The target is the protein-export protein SecB from Gammaproteobacteria.

Target sequence: MAEQNKADTESATAQAAAKAATQADATQQFKIQRVYLKDVSYESPKSPSVFLGKANWQPNLSLQLNTESFKYPDDIFEVVLTVSATVKLEEEIAYLVEIKQAGLFLVKGLEPGRLGQMLGSFCPNLLFPFAREEIATLVQKGGFPQLLLDPVNFDALYAQHVEAAKQNAPAPETPQ

Starting minibinder sequence: GRRRYRYEAYFRINGEEPEHVARAEADMPIPPVAVIEALRHYQALLHGVDPSDVTLVRVRLEELQ

All structures and outcomes described here are computational predictions, and none has been tested by experiment.

Round 1 mutates binder glutamate 25 to tryptophan. Glu25, on the second strand, forms a salt bridge with target Lys31 and a backbone hydrogen bond with Ile32. The mutation yields a predicted binder about equivalent to the parent sequence, which is retained. The pose shifts and the salt bridge goes, but Trp25 pairs with the backbones of target Phe30 and Ile32. Such pairing needs no particular side chain, which may explain the tolerance.

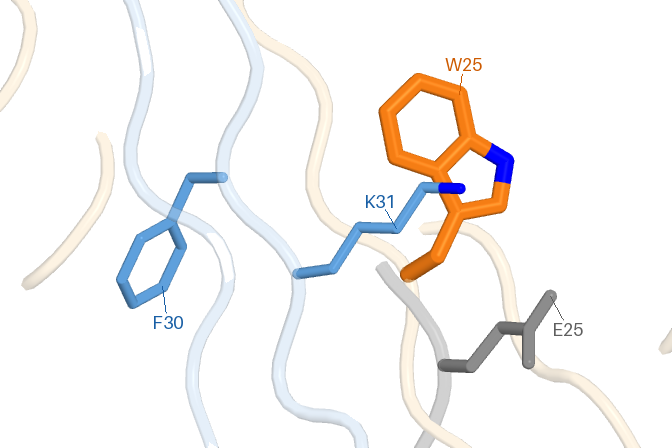
Glutamate 25 to tryptophan near target Phe30 and Lys31, with the old side chain gray, the new one orange and target residues blue. Only one of the repeated predictions is pictured each time, with dashes for its possible hydrogen bonds; the description keeps to bonds found in a majority of the models.

Round 2 changes binder glutamate 25 to arginine and isoleucine 30 to aspartate. Glu25 pairs with target Lys31, while Ile30, in a loop, rests against Ile32, Val35 and Phe130. Together the changes decrease predicted affinity and are discarded. The variant cannot be placed reliably on the target. Either a positive charge facing lysine or a carboxylate on a hydrophobic patch could be responsible.

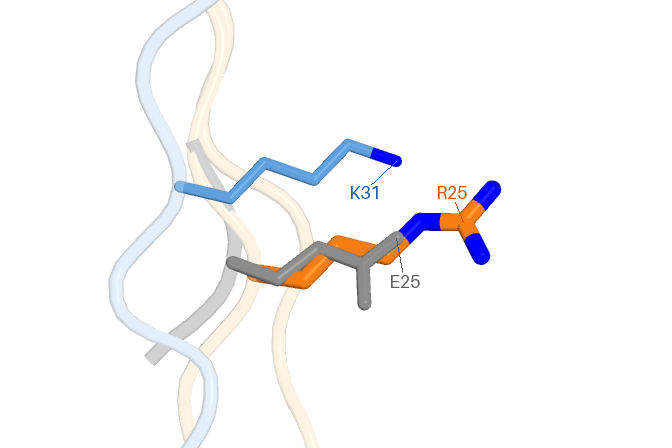
Glutamate 25 to arginine near target Lys31, superimposed on the parent pose.

Round 3 mutates binder arginine 4 to glutamine. This loop arginine donates a hydrogen bond to the backbone of target Gln33. Modelled in complex, the variant is seemingly no different as a binder, and the parent sequence stays. Gln4 has no persistent partner, suggesting that the original bond contributes little.

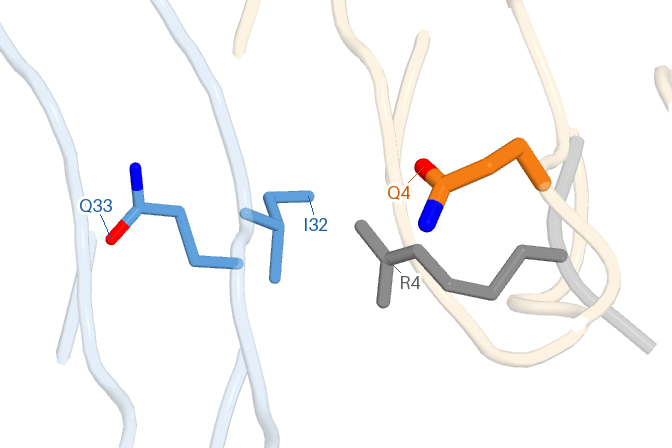
Arginine 4 to glutamine near target Ile32 and Gln33.

Round 4 combines binder valine 21 to glycine with isoleucine 30 to aspartate. Val21, on the second strand, has no regular target contact, whereas Ile30 covers the hydrophobic patch around target Phe130. Predicted affinity is lower than that of the parent sequence, which is kept. No dependable pose emerges. Asp30 is common to this round and round 2, pointing to the cost of burying a charge, although glycine could also loosen the strand.

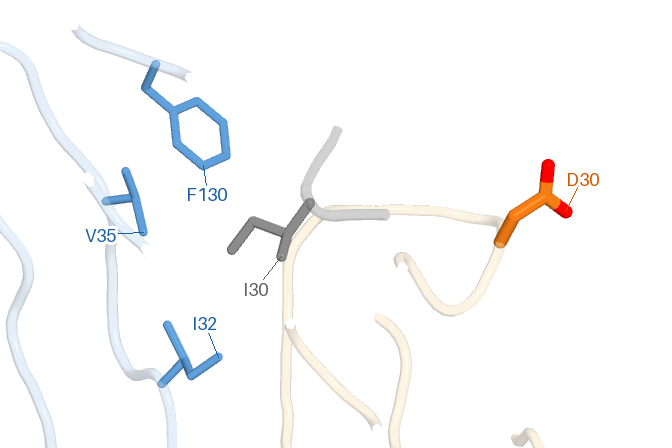
Isoleucine 30 to aspartate near target Ile32, Val35 and Phe130, superimposed on the parent pose.

Round 5 changes binder histidine 20 to tyrosine, on the second strand, and aspartate 53 to alanine, in a loop. Neither original residue consistently touches the target. The pair has a roughly neutral influence on predicted binding and is not adopted. Tyr20 reaches target Ala21, a contact probably too peripheral to matter, and Ala53 stays clear.

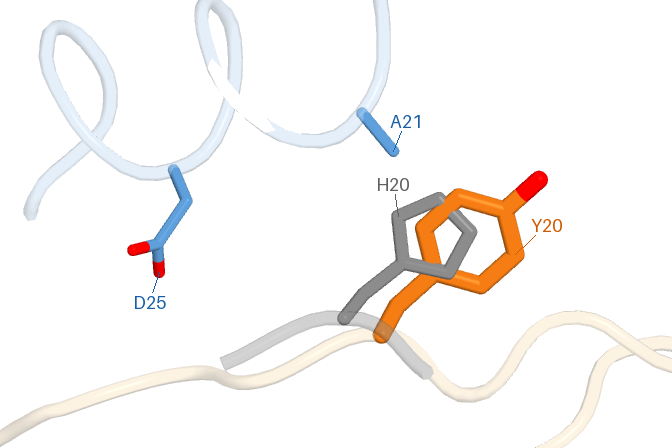
Histidine 20 to tyrosine near target Ala21 and Asp25.

Round 6 mutates alanine 34 to leucine in the binder helix, where the alanine only grazes target Phe122 and Leu126. This yields a tighter predicted binder, which becomes the parent sequence. Leu34 reaches target Pro129, probably filling hydrophobic space that a methyl group cannot. Elsewhere, binder Asp27, Met28 and Tyr42 gain contacts with target Gln33, Val35 and Met118, respectively, while binder Ile30 leaves Val35 and Ala38 leaves Phe122.

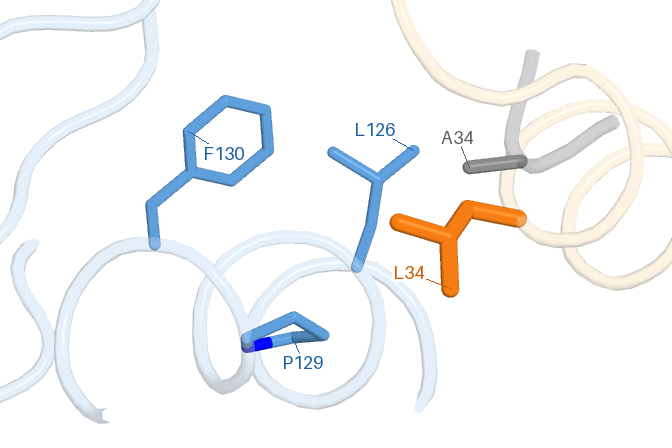
Alanine 34 to leucine near target Leu126, Pro129 and Phe130.

Round 7 pairs binder histidine 20 to tyrosine with proline 29 to leucine. Neither His20 nor the loop residue Pro29 has a lasting target contact. The changes decrease computed affinity and are dropped. Tyr20 again meets target Ala21, and Leu29 finds no partner. Because Tyr20 was tolerated in round 5, suspicion falls on the loss of proline, which may stiffen its loop.

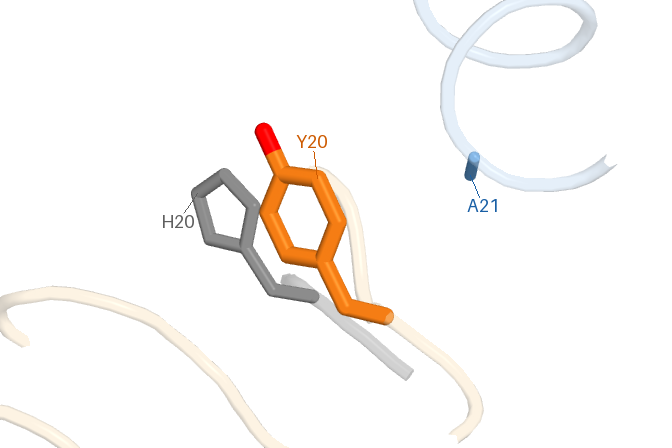
Histidine 20 to tyrosine near target Ala21.

Round 8 changes binder arginine 23 to threonine and glutamine 43 to phenylalanine. Arg23, on the second strand, forms a salt bridge with target Asp25, while the helical Gln43 has no regular partner. The modelled variant is seemingly a much stronger binder and becomes the parent sequence. Thr23 only brushes target Phe30, and Phe43 makes no sustained contact. However, binder Glu25 gains a backbone hydrogen bond with Phe30, and binder Asp27 gains one with Ile32 plus a salt bridge with Lys31. Threonine favors strands and may improve this pairing, but neither mutation can be credited alone.

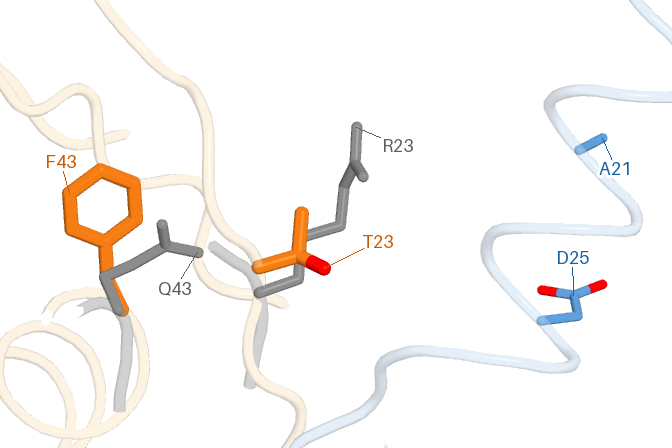
Arginine 23 to threonine and glutamine 43 to phenylalanine, with target Ala21 and Asp25.

Round 9 mutates alanine 38 to glutamine and leucine 45 to isoleucine in the binder helix. Ala38 sits against target Phe30; Leu45 contacts Leu110, Arg114, Met118 and Phe122, and its backbone hydrogen-bonds to Arg114. Predicted affinity is far lower, so the parent sequence stands. Gln38 adds contacts with target Met118, Phe122 and Leu126 and a hydrogen bond to the Phe122 backbone, while Ile45 loses Met118 and the Arg114 bond. The extra contacts may reflect a polar group crowded into a hydrophobic space, and the branched isoleucine may also fit less well.

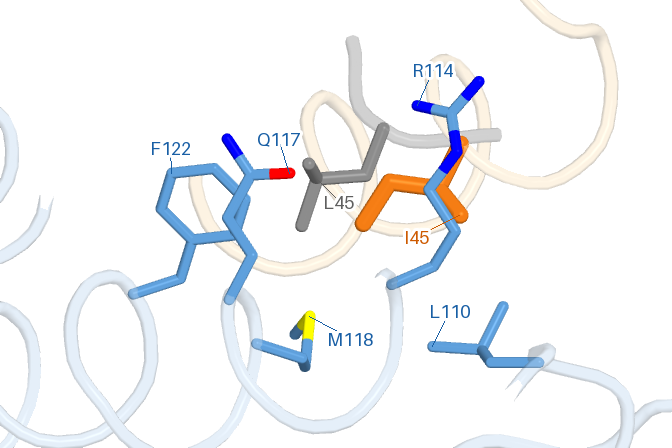
Leucine 45 to isoleucine among target Leu110, Arg114, Gln117, Met118 and Phe122.

Round 10 changes binder alanine 24 to valine and alanine 38 to lysine. The two alanines meet target Phe30, from strand and helix respectively. The pair strongly disfavors predicted binding and is rejected. The complex has no well-defined arrangement. Both side chains grow where room seems limited, and lysine also brings charge into hydrophobic surroundings.

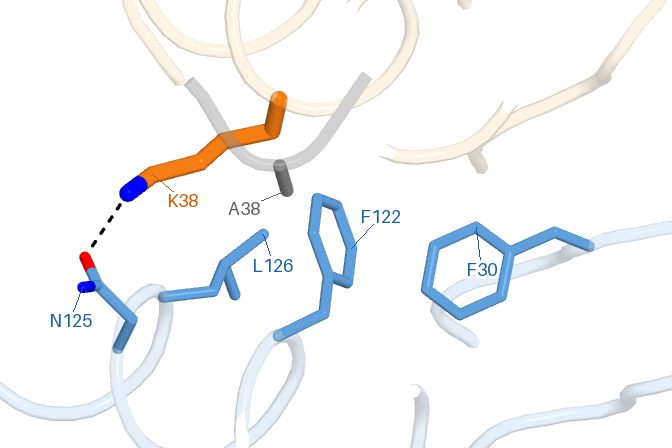
Alanine 38 to lysine near target Phe30, Phe122, Asn125 and Leu126.

Round 11 mutates binder aspartate 27 to glutamate and leucine 46 to valine. The loop residue Asp27 engages target Lys31, Ile32 and Gln33, while the helical Leu46 lies against Gln28, Gly109 and Leu110. The result is a looser predicted binder, which is not kept. Glu27 retains the backbone bond and the Gln33 contact but loses the Lys31 salt bridge, and Val46 no longer reaches Gly109. Side-chain length may matter at either site.

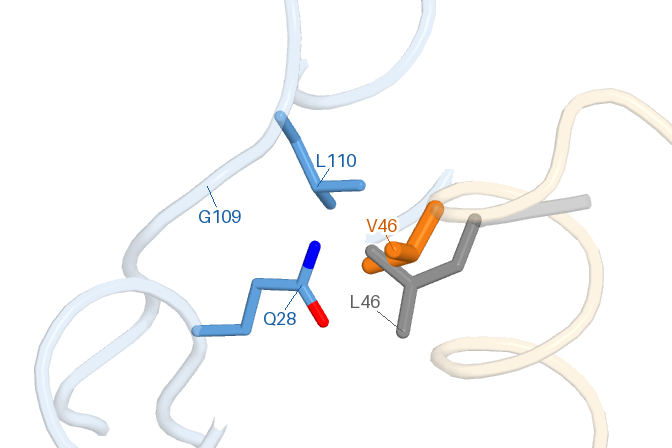
Leucine 46 to valine near target Gln28, Gly109 and Leu110.

Round 12 changes binder alanine 38 to histidine and leucine 46 to glutamate, at the helix contacts with target Phe30 and the Leu110 loop. Computed affinity decreases sharply, and the parent sequence remains. The binder's placement becomes uncertain. Glu46 puts charge on a largely nonpolar contact, and His38 is probably too bulky. Glutamine, lysine and histidine at position 38 all accompany large losses, though each comes with a second mutation.

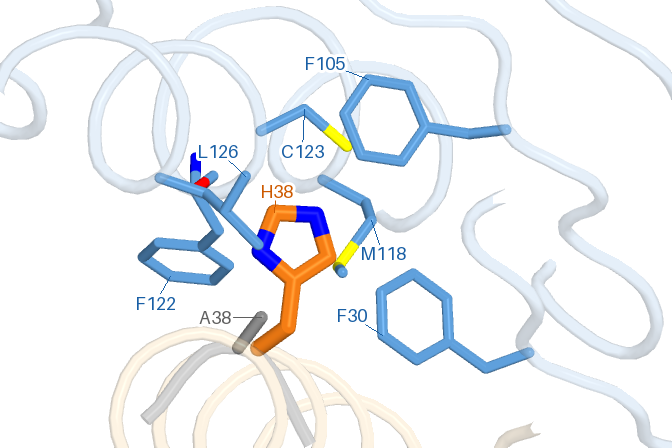
Alanine 38 to histidine near target Phe30, Met118, Phe122 and Leu126, superimposed on the parent pose.

Round 13 mutates binder proline 29 to leucine alone, at a loop position without a stable target contact. The modelled variant is seemingly a weaker binder and is set aside. Leu29 gains no partner, and binder Asp27 loses its salt bridge with target Lys31. As in round 7, proline appears to help indirectly, perhaps by holding neighboring residues in position.

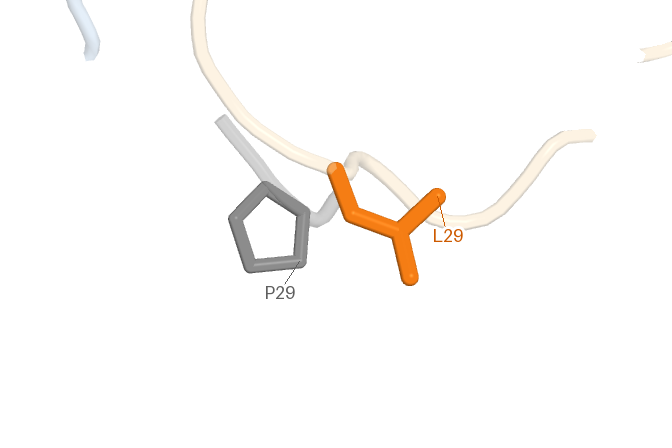
Proline 29 to leucine, with no target residue close enough to show.

Round 14 changes leucine 39 to glycine and leucine 45 to proline in the binder helix. Leu39 lightly touches target Phe30, while Leu45 nestles among Leu110, Arg114, Met118 and Phe122. Predicted affinity is much lower than that of the parent sequence, which is retained. No reliable binding arrangement is found. Glycine and proline both tend to destabilize helices, and the extensive packing of Leu45 is probably lost as well.

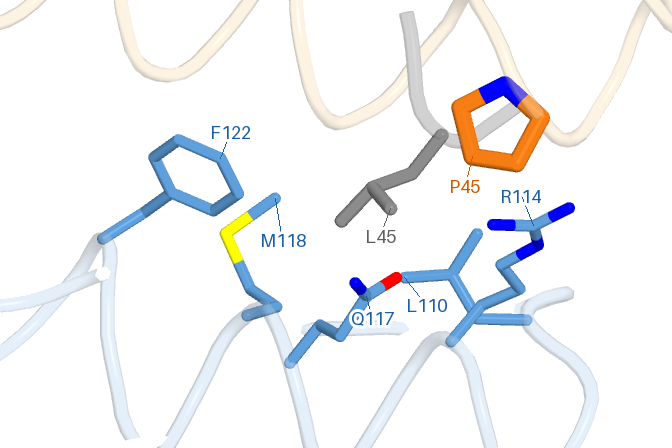
Leucine 45 to proline among target Leu110, Arg114, Gln117, Met118 and Phe122.

Round 15 returns binder leucine 34 to alanine. In the current parent sequence, Leu34 contacts target Pro129 and Phe130. The reversion disfavors predicted binding and is discarded. Ala34 only skims target Leu126, and a new salt bridge between binder Glu25 and target Lys31 does not compensate. This supports the inference from round 6 that the site rewards hydrophobic reach.

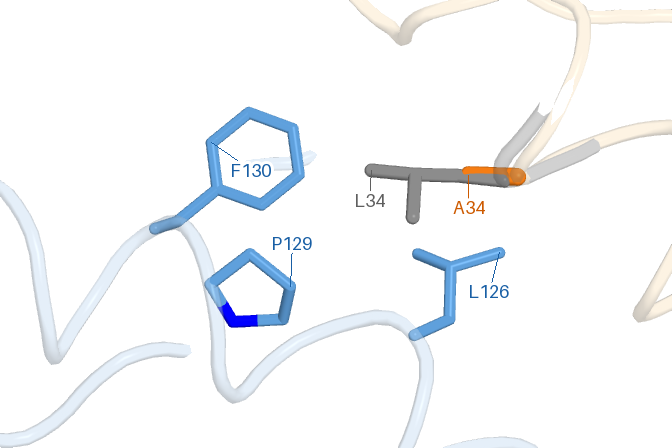
Leucine 34 to alanine near target Leu126, Pro129 and Phe130.

Round 16 mutates binder aspartate 53 to alanine alone, in a loop with no regular target contact at this position. It yields a predicted binder comparable to the parent sequence, which stays. Ala53 is likewise away from the interface, consistent with round 5.

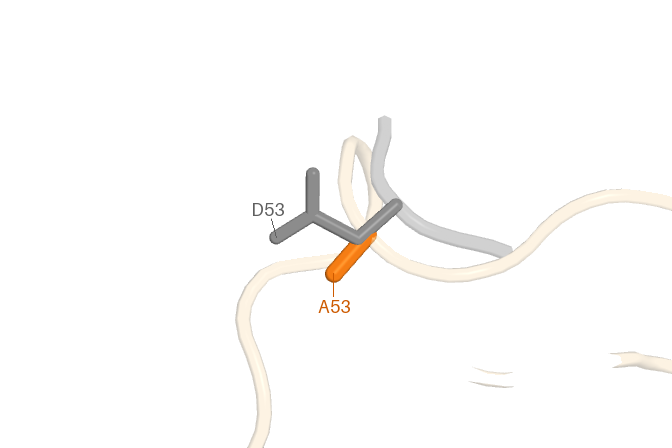
Aspartate 53 to alanine, with no target residue in range.

Round 17 changes binder methionine 28 to glutamate and histidine 47 to glutamine. Met28, in a loop, lies against target Arg34 and Val35, while the helical His47 grazes Arg114. The changes increase predicted affinity and are carried forward. Glu28 stays against Arg34 and hydrogen-bonds to the Val35 backbone, whereas Gln47 remains marginal. Binder Glu25 also regains its salt bridge with target Lys31. An acidic residue plausibly suits this basic stretch of the target, although the two mutations are not separated.

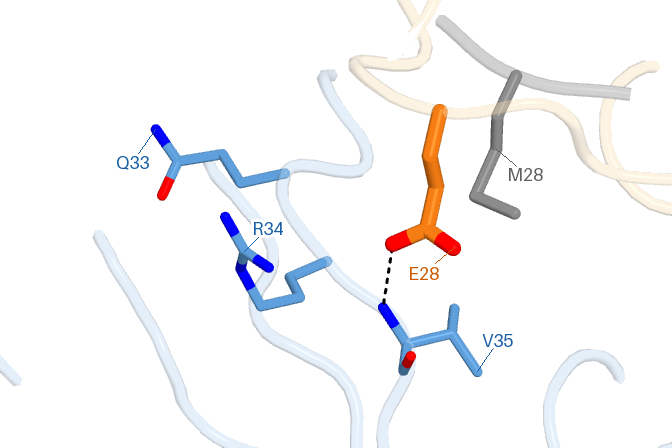
Methionine 28 to glutamate near target Gln33, Arg34 and Val35.

Round 18 mutates binder aspartate 27 to tyrosine and histidine 41 to tyrosine. Asp27 holds the salt bridge with target Lys31 and the backbone bond with Ile32, while the helical His41 rests on Phe122. The modelled variant is seemingly a weaker binder and is not adopted. Tyr41 adds hydrogen bonds to target Gln117 and Asp155. Tyr27 gives up both of the aspartate's bonds and binds the Val35 backbone instead, while binder Glu28 loses its contacts and Leu34 leaves target Pro129. Disrupted strand pairing may outweigh the additions.

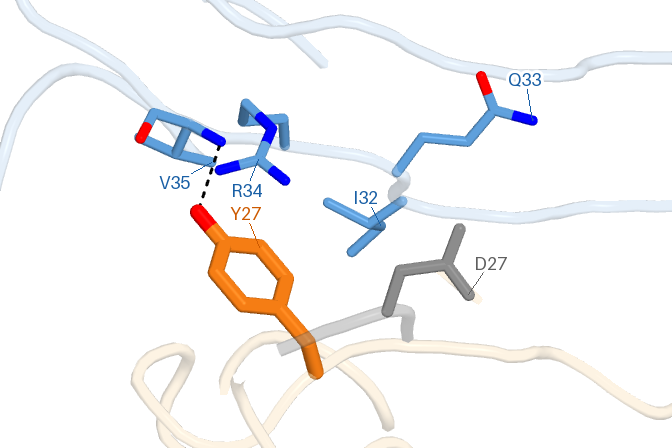
Aspartate 27 to tyrosine near target Ile32, Gln33, Arg34 and Val35, with the parent binder superimposed on the new pose.

The best design is that of round 17, which has a confidently modelled interface and is predicted to bind far better than the start. It carries arginine 23 to threonine, methionine 28 to glutamate, alanine 34 to leucine, glutamine 43 to phenylalanine and histidine 47 to glutamine.

Final sequence: GRRRYRYEAYFRINGEEPEHVATAEADEPIPPVLVIEALRHYFALLQGVDPSDVTLVRVRLEELQ

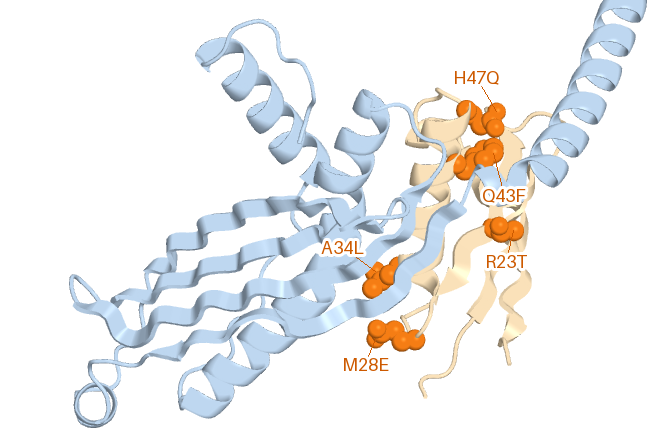
The final complex, with the target pale blue, the binder pale orange and side chains that differ from the start as orange spheres.

The predictions favor a binder that pairs with the target strand from Phe30 to Val35 and lays a helix on the adjacent hydrophobic surface. Along the strand, they favor backbone hydrogen bonds from binder positions 25 and 27 and acidic side chains near target Lys31 and Arg34, as with Asp27 and Glu28; position 25 tolerated tryptophan in the starting design. The loop fares best with Pro29 and a hydrophobic residue at 30.

On the helix, the predictions favor leucine at 34 against target Pro129 and Phe130, a small residue at 38 against Phe30, and leucines at 45 and 46 around Leu110. Binder Tyr42, never varied, bonds to the backbones of target Gln29 and Lys108. Thr23 and Phe43 are favored as a pair, while positions 4, 20 and 53 seem to matter little. Largely on the evidence of paired mutations, the predictions disfavor charge at 30 or 46, bulky polar residues at 38, helix breakers, and added contacts that come at the expense of strand pairing.